The target was a bacterial cupin domain-containing protein: MIPIISAHSAKGAFFKVLATTEKSQVAVMTLEPGEDSGEGDIHTGDQVIYILEGEARVVVKDEEGIARKGDVTVIPAQSPHRIYNNVGATLFFLSFYSSPEY

The starting antibody Fv, numbered sequentially along each chain, was: VH: EVQLVQSGAEVKKPGESLKISCKGSGYIFTFNSIHWVRQAPGQRLEWMGSIKAENGKTAYNQKFKDRFVFSLDTSVSTAYLQISSLKAEDTAVYYCARIELRVMAYWGQGTTVTVSS VL: DIQMTQSPSSVSASVGDRVTITCSASQGISDGVNWYQQKPGKAPKLLIYHLDNLQSGVPSRFSGSGSGTDFTLTISSLQPEDFATYYCQYQKDGIATFGGGTKLEIK

Here is the predicted structure of the unmutated complex.
Amino acid sequence: MIPIISAHSAKGAFFKVLATTEKSQVAVMTLEPGEDSGEGDIHTGDQVIYILEGEARVVVKDEEGIARKGDVTVIPAQSPHRIYNNVGATLFFLSFYSSPEY
Amino acid sequence: EVQLVQSGAEVKKPGESLKISCKGSGYIFTFNSIHWVRQAPGQRLEWMGSIKAENGKTAYNQKFKDRFVFSLDTSVSTAYLQISSLKAEDTAVYYCARIELRVMAYWGQGTTVTVSS
Amino acid sequence: DIQMTQSPSSVSASVGDRVTITCSASQGISDGVNWYQQKPGKAPKLLIYHLDNLQSGVPSRFSGSGSGTDFTLTISSLQPEDFATYYCQYQKDGIATFGGGTKLEIK
Repeated sequence: MIPIISAHSAKGAFFKVLATTEKSQVAVMTLEPGEDSGEGDIHTGDQVIYILEGEARVVVKDEEGIARKGDVTVIPAQSPHRIYNNVGATLFFLSFYSSPEY
Repeated sequence: EVQLVQSGAEVKKPGESLKISCKGSGYIFTFNSIHWVRQAPGQRLEWMGSIKAENGKTAYNQKFKDRFVFSLDTSVSTAYLQISSLKAEDTAVYYCARIELRVMAYWGQGTTVTVSS
Repeated sequence: DIQMTQSPSSVSASVGDRVTITCSASQGISDGVNWYQQKPGKAPKLLIYHLDNLQSGVPSRFSGSGSGTDFTLTISSLQPEDFATYYCQYQKDGIATFGGGTKLEIK
């Protein structure tokens, strides 16, 4: 049975896996002001990030950019990265992993 | 696959020193902190502290800040726990663990240390 | 620092039983707790992370729940291989705290 799950209902949790299949994994993350996604993530597959609320400073290798509500960014496989909330509002975003990481 | 392989069991006398190694493989060693956890015989898991592999910055549980030193050799992807002036109460299994998503997802096999006269 | 108290310290149950293990924090935590299984002579194994995320390869009979200060690990139908000691753990700002452990014995 394929679950239909509200991503919004998981807002507030640091990290919540919503669904996992053999080839795909979807999760959400909530970061309060001053928090970050954690140390040294690097994945064997690609990670697509979609910003649901707030503003993210996305650091990939030696590059960085700002992503806001409605923005999409793709972190290629084998890329060290970290997501920061450097503003005064909650950051809430969805991650899609191609393939499952967690 | 991520693996942490620790050095072998140690039998020591009080007052001696030892150094436990924890070699990481299957990932880029400098990307994740290594945490150290102690378990005395029959006792609970005790967090000892951590070292950030990217810059060597340490944090120690106050209980362990005196005789316990964390260090790294990033050229061989290895973290170390050094214990000086060994006491009988240091008898325990010592684990290293790699942090991922703020959780200890990967553990070394443990190093059994016995301190006895 | 947040203290973690587990109860019961040990429990004896039969194959097929539903078993619950409780972990209480000394103050409220929003991120949930992690749960580990440890068999004699082995390193701990991660089961549940950040409240209710099931680690890859862990059977679905394991689940986590709770909020505020009270958290629960549930085994819905106990199997013989579930004999172990279970630990809850909380980590924030680089500091980790383990509960005292719960030893699960199979009758």

All structures and outcomes here were computed, so they describe predicted interface quality that no experiment has tested.

Design 1 combined VH N32F in CDR-H1 with VH R102L in CDR-H3 and was predicted to be strongly deleterious. The phenylalanine lay against the target's G40, which the asparagine had only grazed. The leucine still met target F14 but could not make arginine's hydrogen bond to the backbone of target D36. These modest changes did not explain so large a decline, and the starting Fv remained the running best.

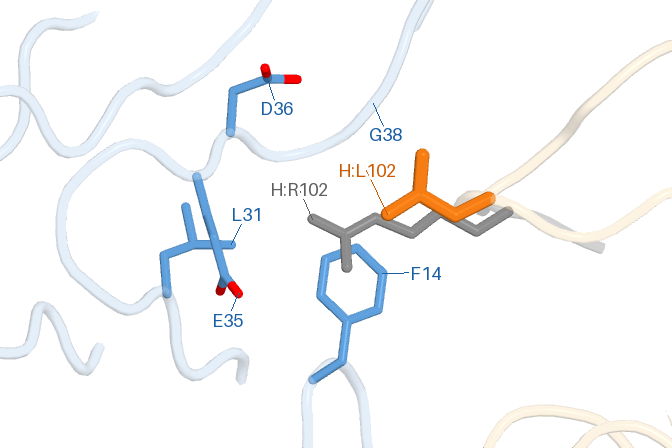
VH R102L is shown near target F14 and D36, with the old side chain gray, the new one orange and the target's residues blue. Only one of the repeated predictions is pictured each time, with dashes for its possible hydrogen bonds; the text follows the consensus of the predictions, so the two can differ.

Design 2 carried VL S30R in CDR-L1 and VL G94Q in CDR-L3, a pair predicted to be beneficial. Neither original residue had engaged the target consistently. The long, positive arginine now formed salt bridges with the target's E32 and E35 and a hydrogen bond to its G12 backbone. Because the glutamine made no lasting contact, the arginine was the likelier contributor, although it was not tested alone. Both swaps entered the running best.

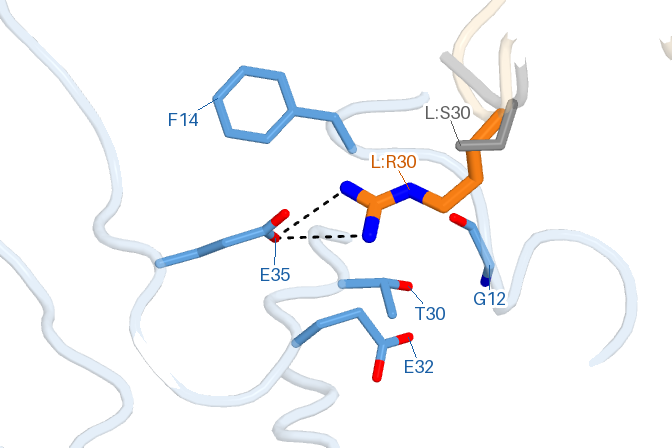
VL S30R is shown with target G12, E32 and E35.

In design 3, VH L101A in CDR-H3 and VL N53A in CDR-L2 were predicted to be severely deleterious. The leucine had rested against the target's aromatic F14, F15 and Y102, while the asparagine had hydrogen-bonded to the backbone of target F15 and V17. Alanine offers little hydrophobic surface and no polar side chain, so it could probably fill neither role. The complex could no longer be modelled reliably, and both swaps were dropped.

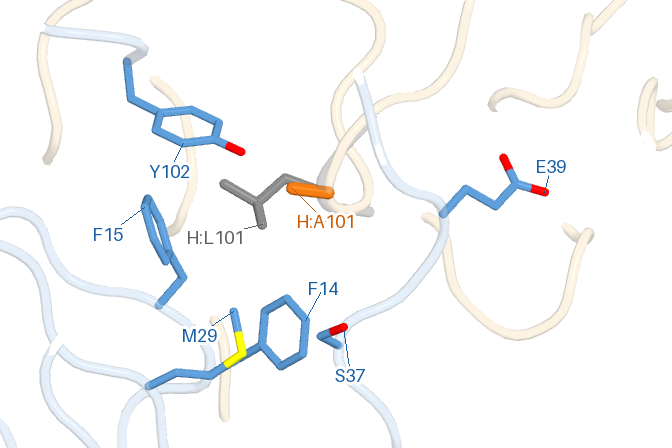
VH L101A is shown among target F14, F15 and Y102.

Design 4 paired VH E100L in CDR-H3 with VL D52R in CDR-L2, and the predicted effect was deleterious. The leucine contacted target D41, whereas the glutamate had touched target Y102. The aspartate had formed a salt bridge with target K16, but the arginine scarcely reached that lysine. Replacing an attractive charge pair with like charges plausibly outweighed the contacts gained elsewhere. The running best stayed design 2.

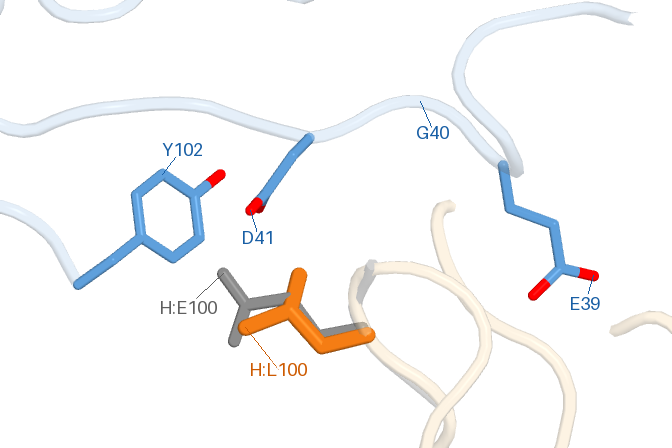
VH E100L is shown beside target D41 and Y102.

Design 5 brought together VH N32Y, VH I99E and VH R102Q, which were predicted to be neutral overall. The tyrosine made fuller contact with target E39 and G40, while the glutamate put a negative charge near E39, which the isoleucine had only brushed. The glutamine kept contact with target F14 but lost the hydrogen bond to target D36. Gains and losses may have cancelled, and the swaps were not adopted. Since design 1 had lost the same bond, that loss alone seemed unlikely to explain its decline.

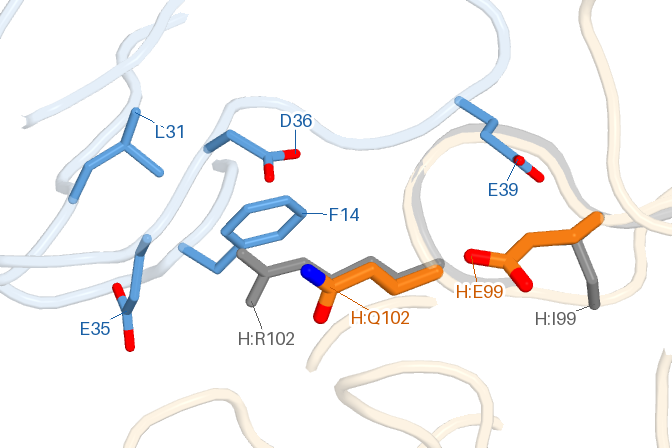
VH R102Q and VH I99E are shown with target F14, D36 and E39.

For design 6, the swaps VH F31Y, VH R102Q and VL D93Y were predicted to be beneficial. In CDR-H1, the tyrosine preserved phenylalanine's contacts with target I42 and P80, and its backbone hydrogen-bonded to that of target G40. The glutamine again gave up the bond to target D36. However, the new CDR-L3 tyrosine lay against D36 and hydrogen-bonded to its backbone, where aspartate had made no stable contact. VL thus appeared to take over an interaction from VH, and all three swaps joined the running best.

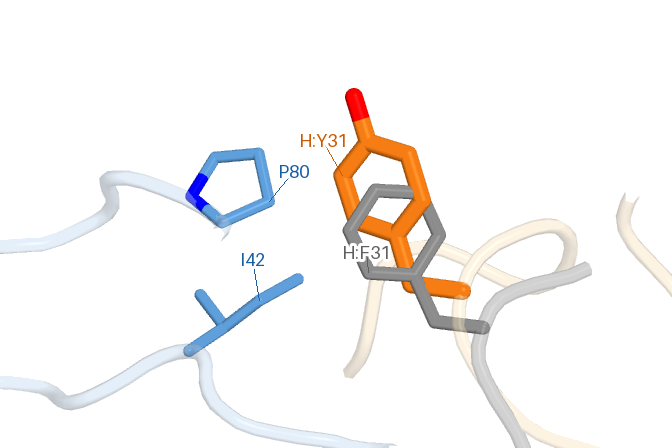
VH F31Y is shown against target I42 and P80.

Design 7, with VH I99L, VH L101S and VL Y93V, was predicted to be highly deleterious. No dependable binding arrangement emerged, so only the former contacts offered clues. The isoleucine had been marginal, but small, polar serine replaced the leucine among the target's aromatic rings, and valine lacked tyrosine's reach and hydroxyl for target D36. As in design 3, shrinking VH L101 was a likely cause, though not an isolated one. None of the swaps was kept.

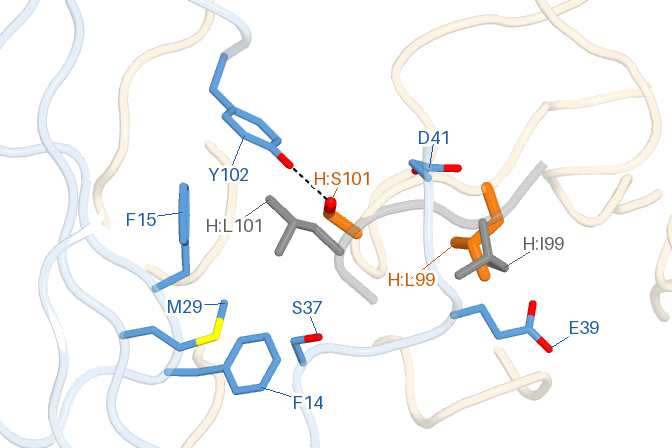
VH L101S and VH I99L are shown near target F14, F15, E39 and Y102.

Design 8 joined VH I99E to VL L51A in CDR-L2, with an effect predicted to be beneficial. The swapped residues did not account for this directly: the glutamate again sat near the like-charged target E39, and neither residue at VL 51 held on to the target. Elsewhere, VL D31 gained contact with target A13 and hydrogen bonds to the backbone of target F14 and F15. The smaller alanine may have let the neighbouring CDR-L1 settle differently. This design became the running best.

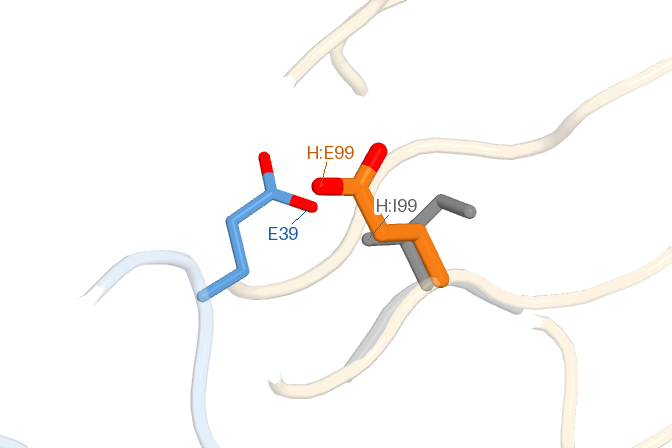
VH I99E is shown next to target E39.

In design 9, VH L101Y with VL Y93D was predicted to be deleterious. The tyrosine at VH 101 retained target F15 and Y102 and reached S37, but lost F14. Restoring aspartate at VL 93 removed the interactions with target D36, plausibly because a short, acidic side chain was a poor partner for this acidic loop. Either change could have been costly, and both were discarded.

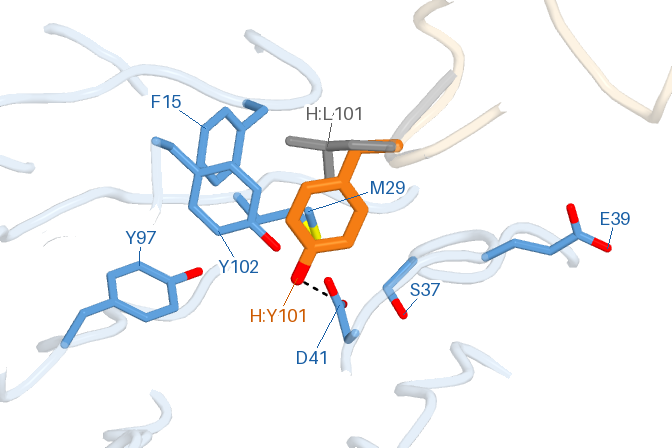
VH L101Y is shown with target F15, S37 and Y102.

Design 10 introduced VH S33A in CDR-H1 and VH L101F, and the prediction was again deleterious. Alanine preserved the backbone hydrogen bond to target E39 but lacked the hydroxyl for serine's side-chain bond. Phenylalanine kept target F15 and Y102 while trading F14 for M29. The lost hydrogen bond or a poorer fit of the rigid ring may have been responsible. The running best was unchanged.

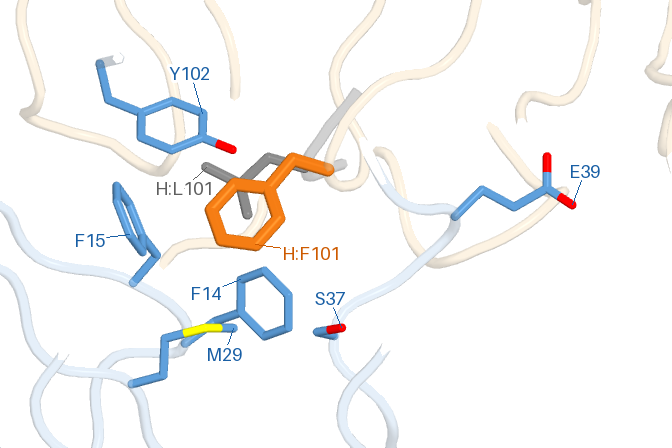
VH L101F is shown among target F14, F15, M29 and Y102.

The swaps in design 11, VH Y31N and VL N53L, were predicted to be strongly deleterious. The small asparagine left the hydrophobic surface of target I42 and P80 and only skimmed E39 and G40. The leucine touched target F15 and V17 but could not hydrogen-bond to their backbone, and nearby VL Y49 and VL D52 also lost contacts. Each swap apparently put the wrong kind of chemistry at its site, and neither was retained.

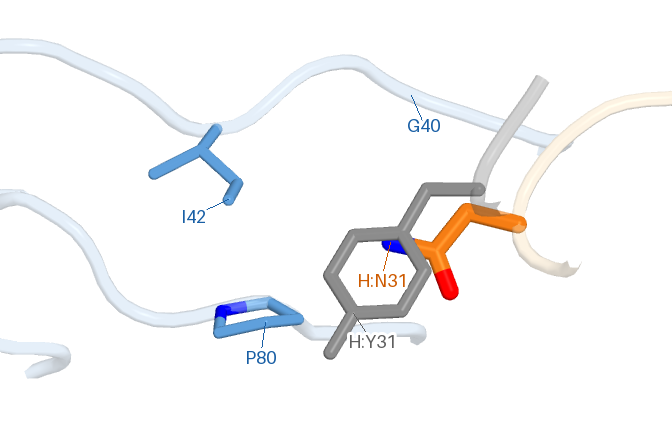
VH Y31N is shown near target G40, I42 and P80.

Design 12 placed VH Y27N and VH S33Y in CDR-H1, a combination predicted to be markedly deleterious. VH 27 was peripheral with either side chain. At VH 33, tyrosine lost serine's hydrogen bonds to target E39, suggesting that it was too bulky for this close approach. VL D31 and VL H50 also lost contacts around target F14 and F15, as though the Fv had shifted. Both swaps were set aside.

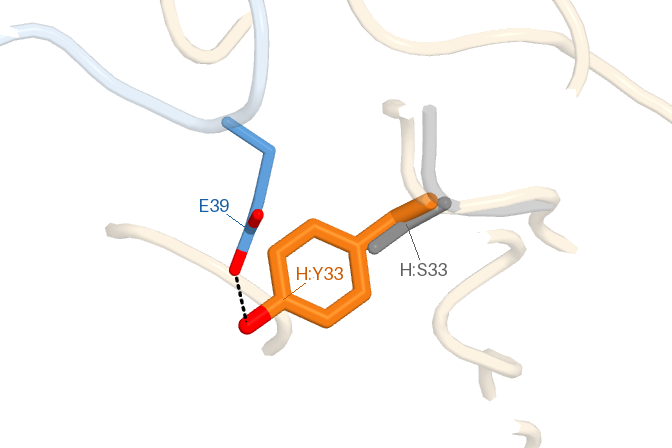
VH S33Y is shown beside target E39.

Design 13 combined VH K52P in CDR-H2 with VH L101F and VL Y93H and was predicted to be severely deleterious. Proline, like lysine, hardly met target E39, though it may have strained its own loop. This time phenylalanine contacted target F14, F15, M29 and Y102 but lost the backbone hydrogen bond to E39. The shorter histidine did not engage target D36. Wider hydrophobic contact seemingly could not offset these losses, and the running best stood.

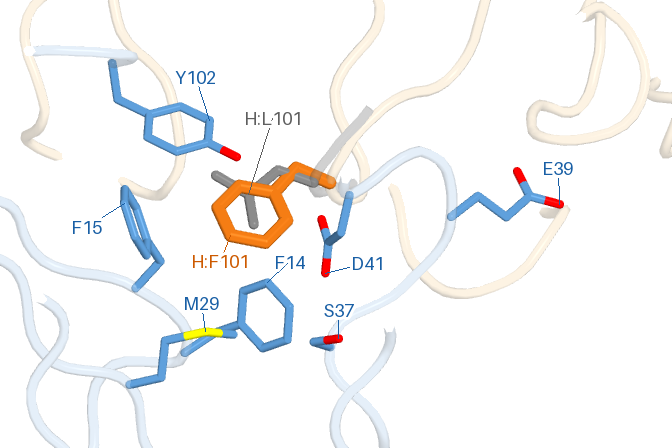
VH L101F is shown with target F14, F15, M29, E39 and Y102.

For design 14, VH S33T and VL Y93R were predicted to be deleterious. Threonine, which also bears a hydroxyl, maintained serine's hydrogen bonds to target E39. Arginine found no lasting partner despite the nearby acidic residues, so the interactions with target D36 disappeared, as did some VL contacts with target F14 and F15. Losing the tyrosine was the more evident cost, and neither swap was carried forward.

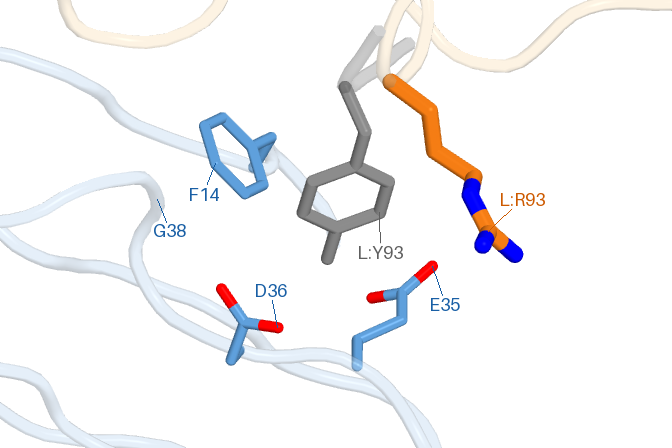
VL Y93R is shown near target F14, E35 and D36.

Design 15 contained VH Y31T, VH R98W and VL D31Y, together predicted to be highly deleterious. Threonine hydrogen-bonded to the backbone of target G40 but gave up I42 and P80. Tryptophan abolished a CDR-H3 salt bridge with target D41. The VL tyrosine still touched target F14 but lost aspartate's hydrogen bonds to the F14 and F15 backbone. The damage was probably shared, and the swaps were rejected.

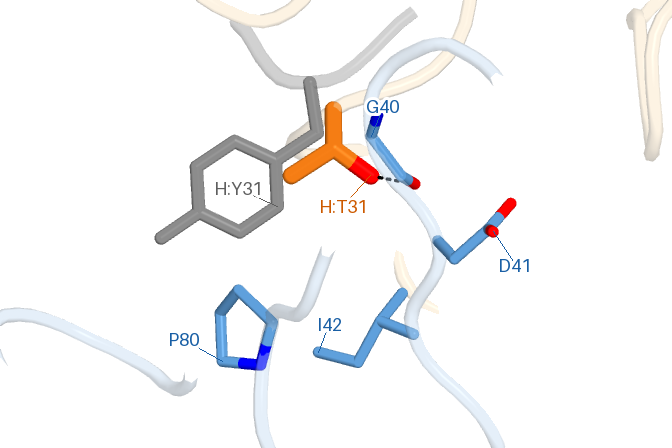
VH Y31T is shown with target G40, I42 and P80.

Design 8 was the best overall, with a confidently modelled interface predicted to be far better than the starting one. It carried VH F31Y, I99E and R102Q together with VL S30R, L51A, D93Y and G94Q.

Its sequence was: VH: EVQLVQSGAEVKKPGESLKISCKGSGYIFTYNSIHWVRQAPGQRLEWMGSIKAENGKTAYNQKFKDRFVFSLDTSVSTAYLQISSLKAEDTAVYYCAREELQVMAYWGQGTTVTVSS VL: DIQMTQSPSSVSASVGDRVTITCSASQGIRDGVNWYQQKPGKAPKLLIYHADNLQSGVPSRFSGSGSGTDFTLTISSLQPEDFATYYCQYQKYQIATFGGGTKLEIK

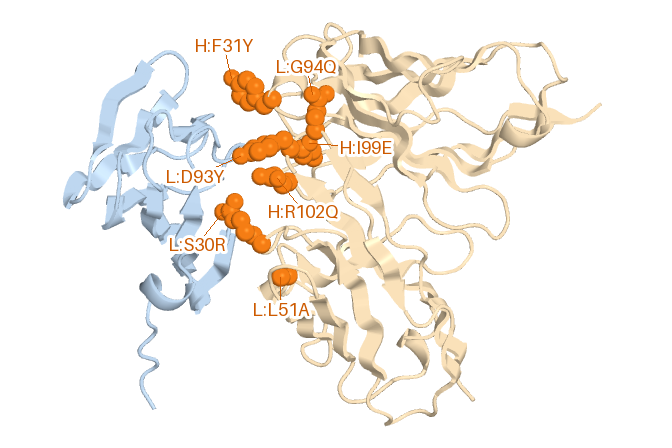
The final complex is shown with the target pale blue, the binder pale orange and the side chains that differ from the start as orange spheres.

Although every design changed several residues at once, the predictions favored a consistent pattern. The target's hydrophobic surfaces were best met by leucine at VH 101, against F14, F15 and Y102, and by an aromatic ring at VH 31, against I42 and P80. Its exposed backbone from F14 to V17 suited the short hydrogen-bonding side chains of VL D31 and VL N53. Target E39 suited a small hydroxyl-bearing residue at VH 33, and target D36 suited tyrosine at VL 93. Complementary charges completed the interface, with VL R30 and VL K92 at target E35, VH R98 at target D41, and VL D52 at target K16.

The predictions argued against designs that shrank or enlarged VH L101, removed the ring at VH 31, crowded VH 33, replaced VL Y93 or reversed the charge facing target K16. Above all, they favored preserving the hydrogen bonds to the target's backbone along F14 to V17 over exchanging them for hydrophobic bulk.